The target is the ribonuclease VapC from Synechococcales.

Target sequence: MRQILIDSGILLSYYQQQEPLHQAVVDFFDQTAAQLITSPICIAEVLWLLGDPGDPRVLAAQNHLLGAVSRGGIEAINLLPEDYARIVELNERYADLPGDFADLTLVTLSERLDVAEILSLDSDFDVYRRFRREPFCRVPIG

Starting minibinder sequence: SSGEAKAGNDLLEEMANNLDKVSIDEIRRVVDNSKNWSYAEATERFRILVRIYFRGKASGKLSKLQRDQLFALMYIARFHVYAARRREEAAQ

Backbone model:
């Protein structure tokens, strides 16, 4: 089965109707046969970015995302102890490009699961390397 | 204060729509002056900041330093949203 990593920015765009790529992200999620995978850290980041759940619209969006994970539409793959050790190495390697912890969780998942494809708007994934030398395979959108 | 809140949010919205106009110092000033905004006003400000951040990342028009500084300000703004909700709940 084809697997595609997704980051916080792509997930957030799904909930932000005014963003230029919002509809392209919605269409991609509706049409893809691939398993979309991410880390729980990326999920937590999106929940925070959606806002304070005292706003019913924010709560509905947060629950919609959590529901998609619960039903397996997005798989949130837990980190293992070896992933944390790898992230320490990644922090050292990318010291000049201060990495977001959430992004680095996707780098280590990409390596451990051998998933090269990523859907992301963040150009930092053109810089990150898998297995210290392999580029990510950016999925085109829009 | 409602006039000040609208002017601050209008400035942030202008930056979201033209990333060449992004000024971290102006964003900090808006965030620093907003701790007494209503829940609705603080919520709108946070949403605008999120837009600036992700449009800046996607376009490459914000440097990594600017994005990091903006993310720190977003964290502060997010706390102000929570604090505004708690104030309004306490007043009920």
């Amino acid at each position: 089965m084809r697997q595609i990593l997704i980051d916080s920015g792509i997930l957030l765009s799904y909930y932000q109707q005014q963003e230029p790529l919002h509809q392209a992200v919605v269409d991609f999620f509706d049409q893809t046969a691939a398993q979309l995978i991410t880390s729980p850290i990326c999920i937590a980041e999106v929940l925070w970015l959606l806002g304070d759940p005292g706003d019913p619209r924010v709560l509905a969006a947060q629950n919609h995302l959590l529901g998609a994970v619960s039903r397996g539409g997005i798989e949130a793959i837990n980190l293992l102890p070896e992933d944390y050790a790898r992230i320490v190495e990644l922090n050292e390697r990318y010291a000049d490009l201060p990495g977001d912890f959430a992004d680095l969780t996707l780098v280590t998942l990409s390596e451990r699961l051998d998933v090269a494809e990523i859907l992301s708007l963040d150009s930092d994934f053109d810089v990150y390397r898998r297995f210290r030398r392999e580029p990510f395979c950016r999925v085109p959108i829009g | 204060s409602s006039g000040e809140a609208k002017a601050g949010n209008d400035l942030l919205e202008e930056m979201a729509n033209n990333l060449d106009k992004v000024s971290i110092d102006e964003i900090r000033r808006v965030v620093d002056n907003s701790k007494n905004w209503s829940y609705a006003e603080a919520t709108e400000r946070f949403r605008i900041l999120v837009r600036i951040y992700f449009r800046g990342k996607a376009s490459g028009k914000l440097s990594k330093l600017q994005r990091d500084q903006l993310f720190a300000l977003m964290y502060i703004a997010r706390f102000h949203v929570y604090a505004a909700r708690r104030r309004e709940e306490a007043a009920q």

All structures and outcomes here are computed predictions, with no experiment behind them.

Q: What does Lys64Arg/Arg85Ala, in the binder's fourth helix, do to the starting design?

A: The predicted effect is negative, so the starting design stays. Arg64 still touches target Pro98 and adds a hydrogen bond to the Leu97 backbone, but Ala85 gives up the salt bridge to target Asp52. Binder Tyr39 also loses contacts with that loop. The missing charge is a plausible cause, though the two changes are not separated.

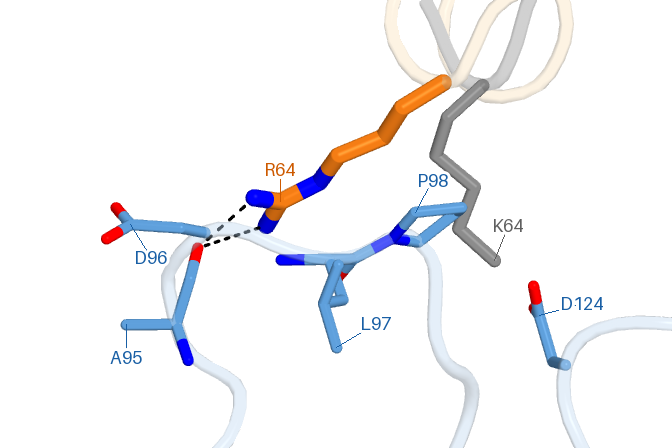
Lys64Arg near target Leu97 and Pro98, with the old side chain gray, the new one orange and target residues blue. Dashes in these pictures mark polar contacts in a single prediction; the description keeps to bonds found in a majority of the models.

Q: How does Val50Phe/Arg51Tyr, in the binder's third helix, fare?

A: This candidate is a far poorer predicted binder and is dropped. Before the changes, Val50 rests against target Leu49 and Arg51 against target Glu19. Afterward the binder cannot be placed reliably, so there are no contacts to compare. The two rings may be too bulky here.

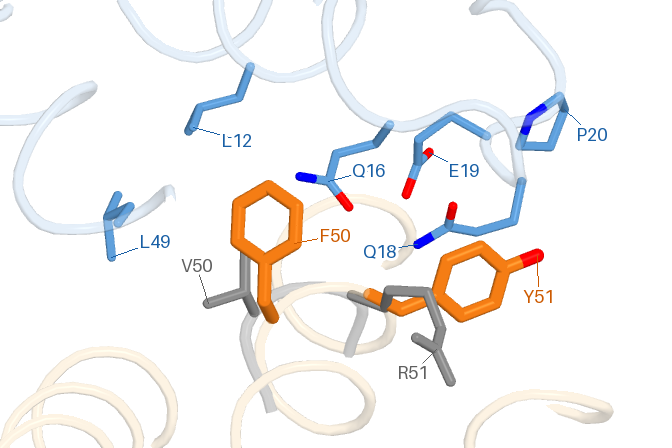
Val50Phe/Arg51Tyr with target Leu12, Gln18, Glu19 and Leu49.

Q: What comes of Met74Leu in the fourth helix?

A: The predicted effect is neutral, and Met74 stays. Both hydrophobic side chains only graze target Trp48 and Leu49, so little appears to be at stake.

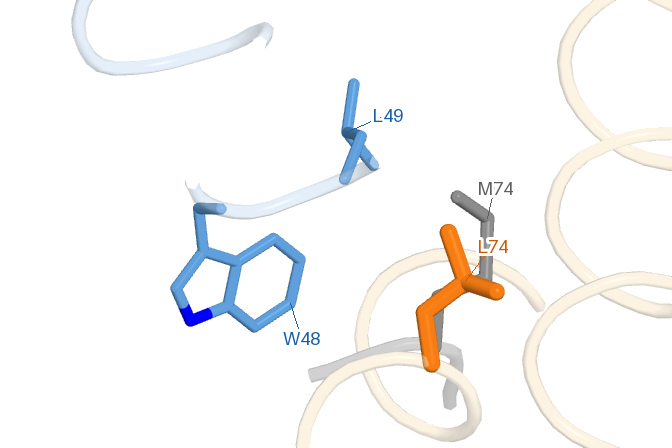
Met74Leu beside target Trp48 and Leu49.

Q: And Arg78Lys, one turn along?

A: It is computed to be favorable and joins the best design so far. Arg78 lies against target Trp48, Gly51 and Asp52, with a hydrogen bond to the Gly51 backbone and a salt bridge to Asp52. Lys78 keeps the packing against Trp48 and Gly51 but bonds to the Trp48 backbone instead. Binder Tyr82 now meets target Asp52, while binder Tyr39 loses some loop contacts. The slimmer cation may fit well enough to outweigh those losses.

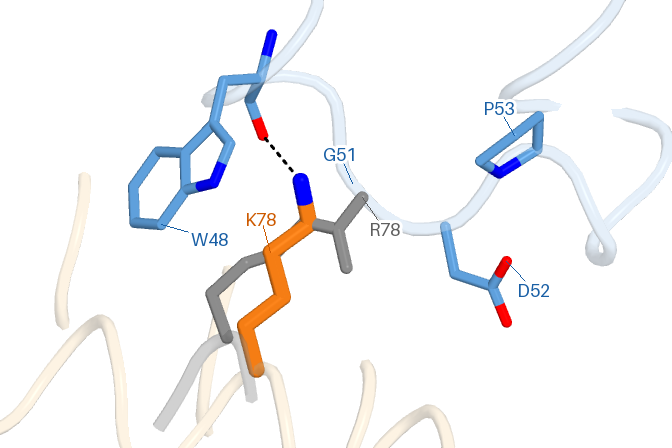
Arg78Lys with target Trp48, Gly51 and Asp52.

Q: How does the same exchange play out as Arg85Lys?

A: It is expected to hurt, so Arg85 remains. Either residue forms a salt bridge with target Asp52, and binder Tyr39 even regains target Gly54. The contacts do not explain the result.

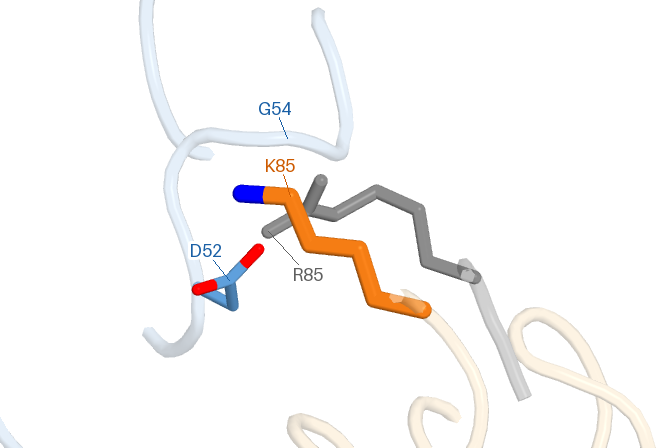
Arg85Lys near target Asp52 and Gly54.

Q: What is the effect of Lys78Tyr?

A: The candidate is a poorer predicted binder and is set aside. Tyrosine covers target Trp48, Gly51 and Asp52 but lacks lysine's hydrogen bond to the Trp48 backbone, and binder Tyr82 parts from Asp52. Ring packing seems a poor trade for those interactions.

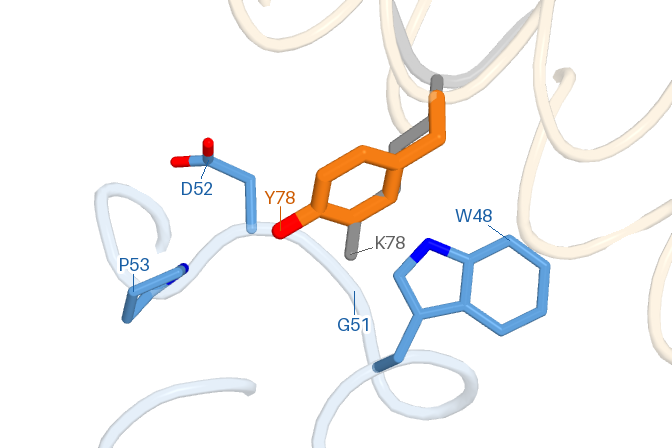
Lys78Tyr with target Trp48, Gly51 and Asp52.

Q: What about Lys78Trp?

A: This is computed to be unfavorable, and Lys78 stays. Tryptophan touches the same target residues as tyrosine and forfeits the same backbone bond and binder Tyr82 contact. The site appears to prefer a slender chain whose amine can reach a backbone carbonyl.

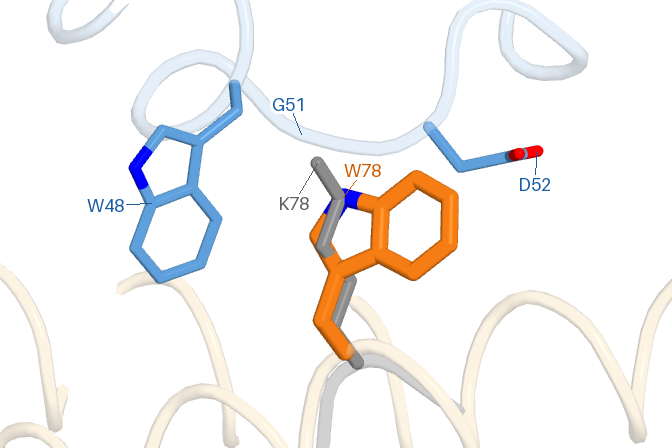
Lys78Trp beside target Trp48, Gly51 and Asp52.

Q: In the third helix, what does Phe54Met do?

A: It is expected to help and is carried forward. Phenylalanine contacts target Gly9, Leu12 and Leu49, whereas methionine here contacts only Leu12. A flexible chain may settle more easily onto this hydrophobic patch, but the contacts alone do not account for the gain.

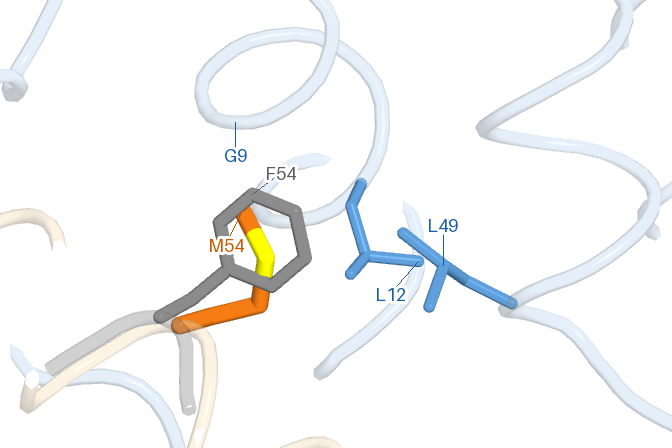
Phe54Met with target Gly9, Leu12 and Leu49.

Q: How does Arg51Ser/Tyr75Val, spanning the third and fourth helices, compare with the best design so far?

A: It is a better predicted binder, and both changes are kept. In the preceding design, Arg51 lies against target Gln18 and Glu19 but hydrogen-bonds only to Gln18; the small Ser51 bonds to both. Val75 touches target Trp48, as tyrosine does. Binder Arg47 and Arg55 gain packing against target Gln18 and Pro20, respectively. Smaller side chains may allow a closer approach, though neither change can be credited alone.

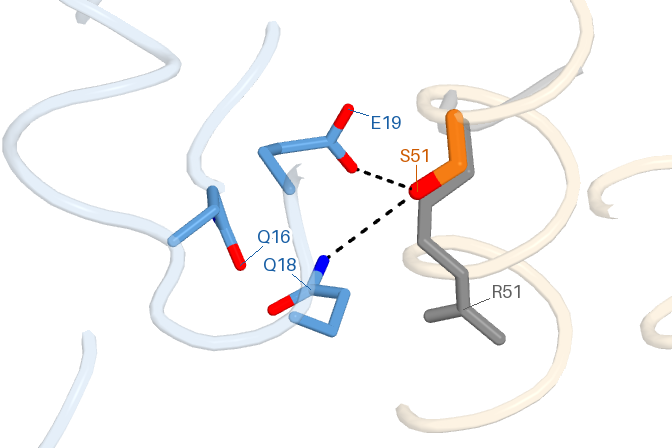
Arg51Ser near target Gln16, Gln18 and Glu19.

Q: What follows from Thr43Ile/Arg47Tyr in the third helix?

A: The predicted effect is negative, and neither is kept. Position 43 only brushes the target either way. Tyr47 lies against target Gln16 and Gln18 without arginine's hydrogen bond to Gln18, and binder Tyr39 loses its packing with target Asp55. More hydrophobic residues may suit these polar loops less well, but the blame cannot be apportioned.

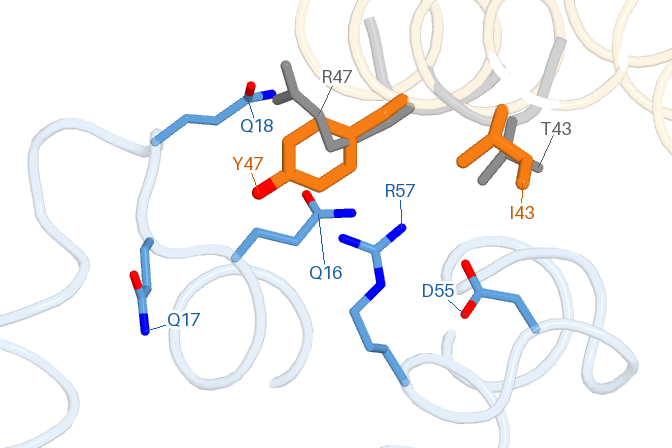
Thr43Ile/Arg47Tyr with target Gln16, Gln18, Asp55 and Arg57.

Q: What happens with Phe46Tyr, in the same helix?

A: The change is expected to hurt, so Phe46 stays. Phenylalanine sits against target Trp48, Leu49 and Gly51. Tyrosine adds hydrogen bonds to the Trp48 and Leu49 backbones, but both it and binder Met74 lose packing against Trp48. Satisfying the hydroxyl may pull the ring out of place.

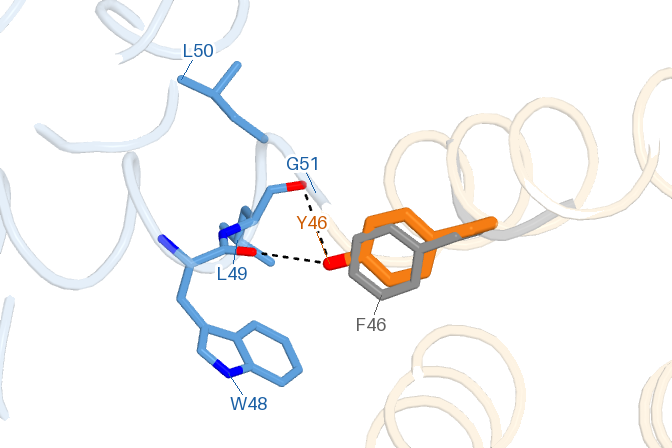
Phe46Tyr beside target Trp48, Leu49 and Gly51.

Q: How does Phe79Ala in the fourth helix turn out?

A: Predicted binding is essentially unchanged, and Phe79 is retained. Neither residue makes lasting contact with the target. Binder Arg47 loses its hydrogen bond to target Gln18 at no evident cost.

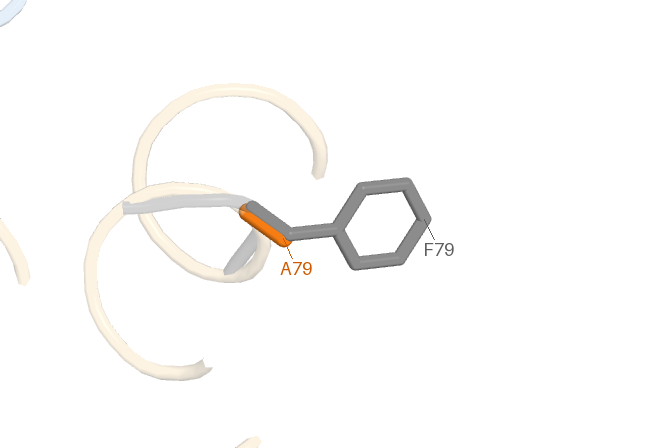
Phe79Ala, with no target residue close enough to draw.

Q: What does Lys57Arg in the third helix do?

A: It is computed to be neutral and is not adopted. Lysine forms salt bridges with target Asp103 and Asp122, and arginine extends these to Glu45 and Asp100, while binder Arg47 loses its hydrogen bond. Extra ion pairs need not improve predicted binding, perhaps because charged groups must shed water to form them.

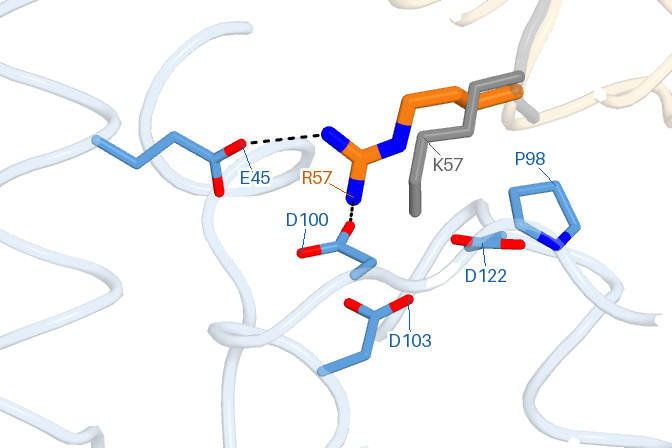
Lys57Arg among target Glu45, Asp100, Asp103 and Asp122.

Q: How does Lys78Tyr fare now that the binder carries Ser51, Met54 and Val75?

A: The predicted effect is strongly negative, so Lys78 stays. Tyrosine again lies against target Trp48, Gly51 and Asp52 at the expense of the backbone bond and binder Tyr82's contact. Binder Arg47's hydrogen bond also goes, but neutral candidates lose it too, so the larger penalty has no clear explanation.

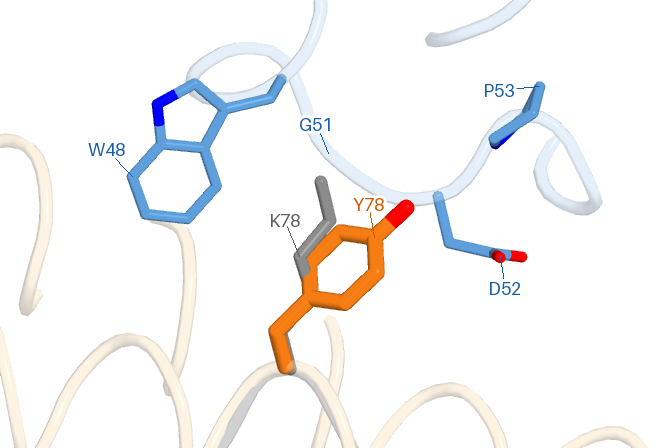
Lys78Tyr near target Trp48, Gly51, Asp52 and Pro53.

Q: What comes of Phe46Trp?

A: It is about as good a predicted binder, and Phe46 remains. Tryptophan preserves the packing against target Trp48, Leu49 and Gly51 and bonds to the Leu49 backbone, though binder Arg47 loses its bond to target Gln18 and binder Met74 leaves Trp48. Unlike tyrosine, this ring still reaches Trp48, which may be why it is tolerated.

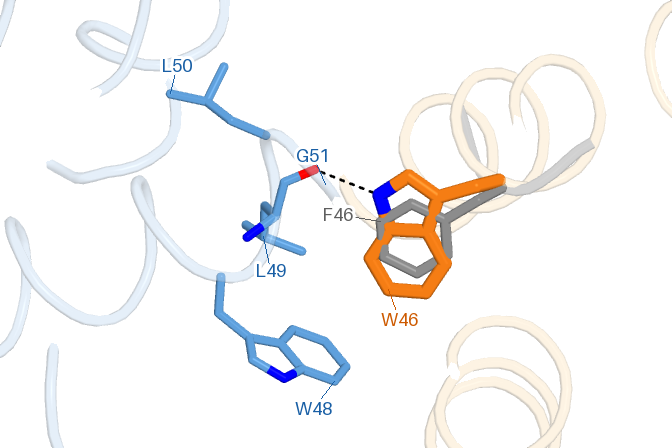
Phe46Trp with target Trp48, Leu49 and Gly51.

Q: And Phe46Lys?

A: This is computed to be highly unfavorable and is discarded. Lysine bonds to the backbone of target Leu49 but replaces none of the ring's packing, and binder Lys78 loses contact with target Gly51. A hydrogen bond apparently cannot stand in for a broad nonpolar face.

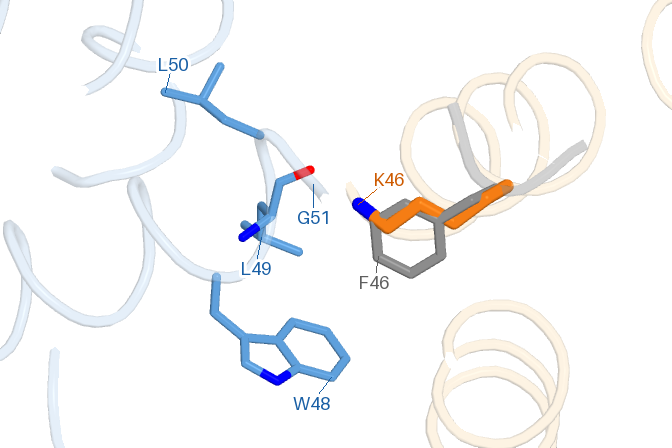
Phe46Lys near target Trp48, Leu49 and Gly51.

Q: What is the effect of Arg67Val in the fourth helix?

A: It is expected to make little difference, and Arg67 stays. Arginine rests on target Pro98, which valine scarcely reaches. Binder Lys57 also loses its salt bridges to target Asp103 and Asp122, suggesting that this part of the interface contributes modestly.

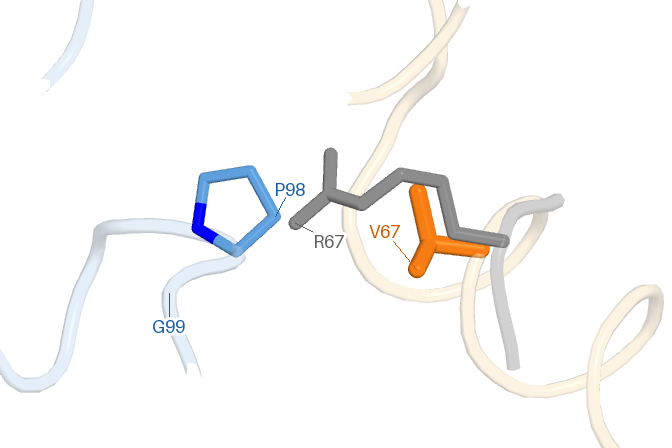
Arg67Val beside target Pro98 and Gly99.

Q: How does Phe46Ile fare?

A: It gives a far poorer predicted binder and is not kept. Isoleucine holds none of the ring's contacts with target Trp48, Leu49 and Gly51, and binder Lys78 also comes away from Gly51. Hydrophobicity alone seems insufficient without an aromatic ring's reach and flat shape.

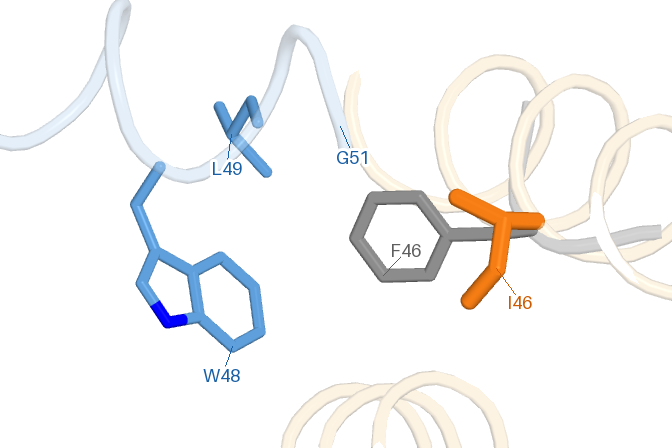
Phe46Ile with target Trp48, Leu49 and Gly51.

The best design overall carries Arg51Ser/Phe54Met/Tyr75Val/Arg78Lys. It is a far better predicted binder than the starting design, with a confidently modelled interface.

Final sequence: SSGEAKAGNDLLEEMANNLDKVSIDEIRRVVDNSKNWSYAEATERFRILVSIYMRGKASGKLSKLQRDQLFALMVIAKFHVYAARRREEAAQ

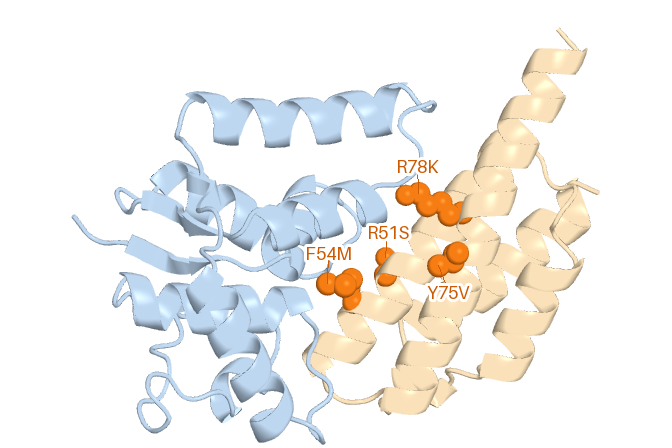
The final complex, with the target pale blue, the binder pale orange and side chains that differ from the start as orange spheres.

Against this target, the predictions favor a binder whose third and fourth helices cover target Trp48, Leu49 and the adjoining Gly51 and Asp52. Binder position 46 needs an aromatic ring that stays against target Trp48, either phenylalanine or tryptophan. Position 78 does best with lysine, which reaches that residue's backbone, and position 85 with arginine facing target Asp52. Over target Leu12 and Leu49, the favored design has the moderately sized hydrophobic residues Val50 and Met54. A small polar Ser51 facing target Gln18 and Glu19 is favored together with Val75 against target Trp48. The single changes tried at binder positions 57, 67, 74 and 79 matter little.

The predictions argue against tyrosine and especially lysine or isoleucine at 46, tyrosine or tryptophan at 78, and lysine at 85. They also disfavor the pairs Lys64Arg/Arg85Ala and Thr43Ile/Arg47Tyr and, more strongly, aromatic rings at 50 and 51 together.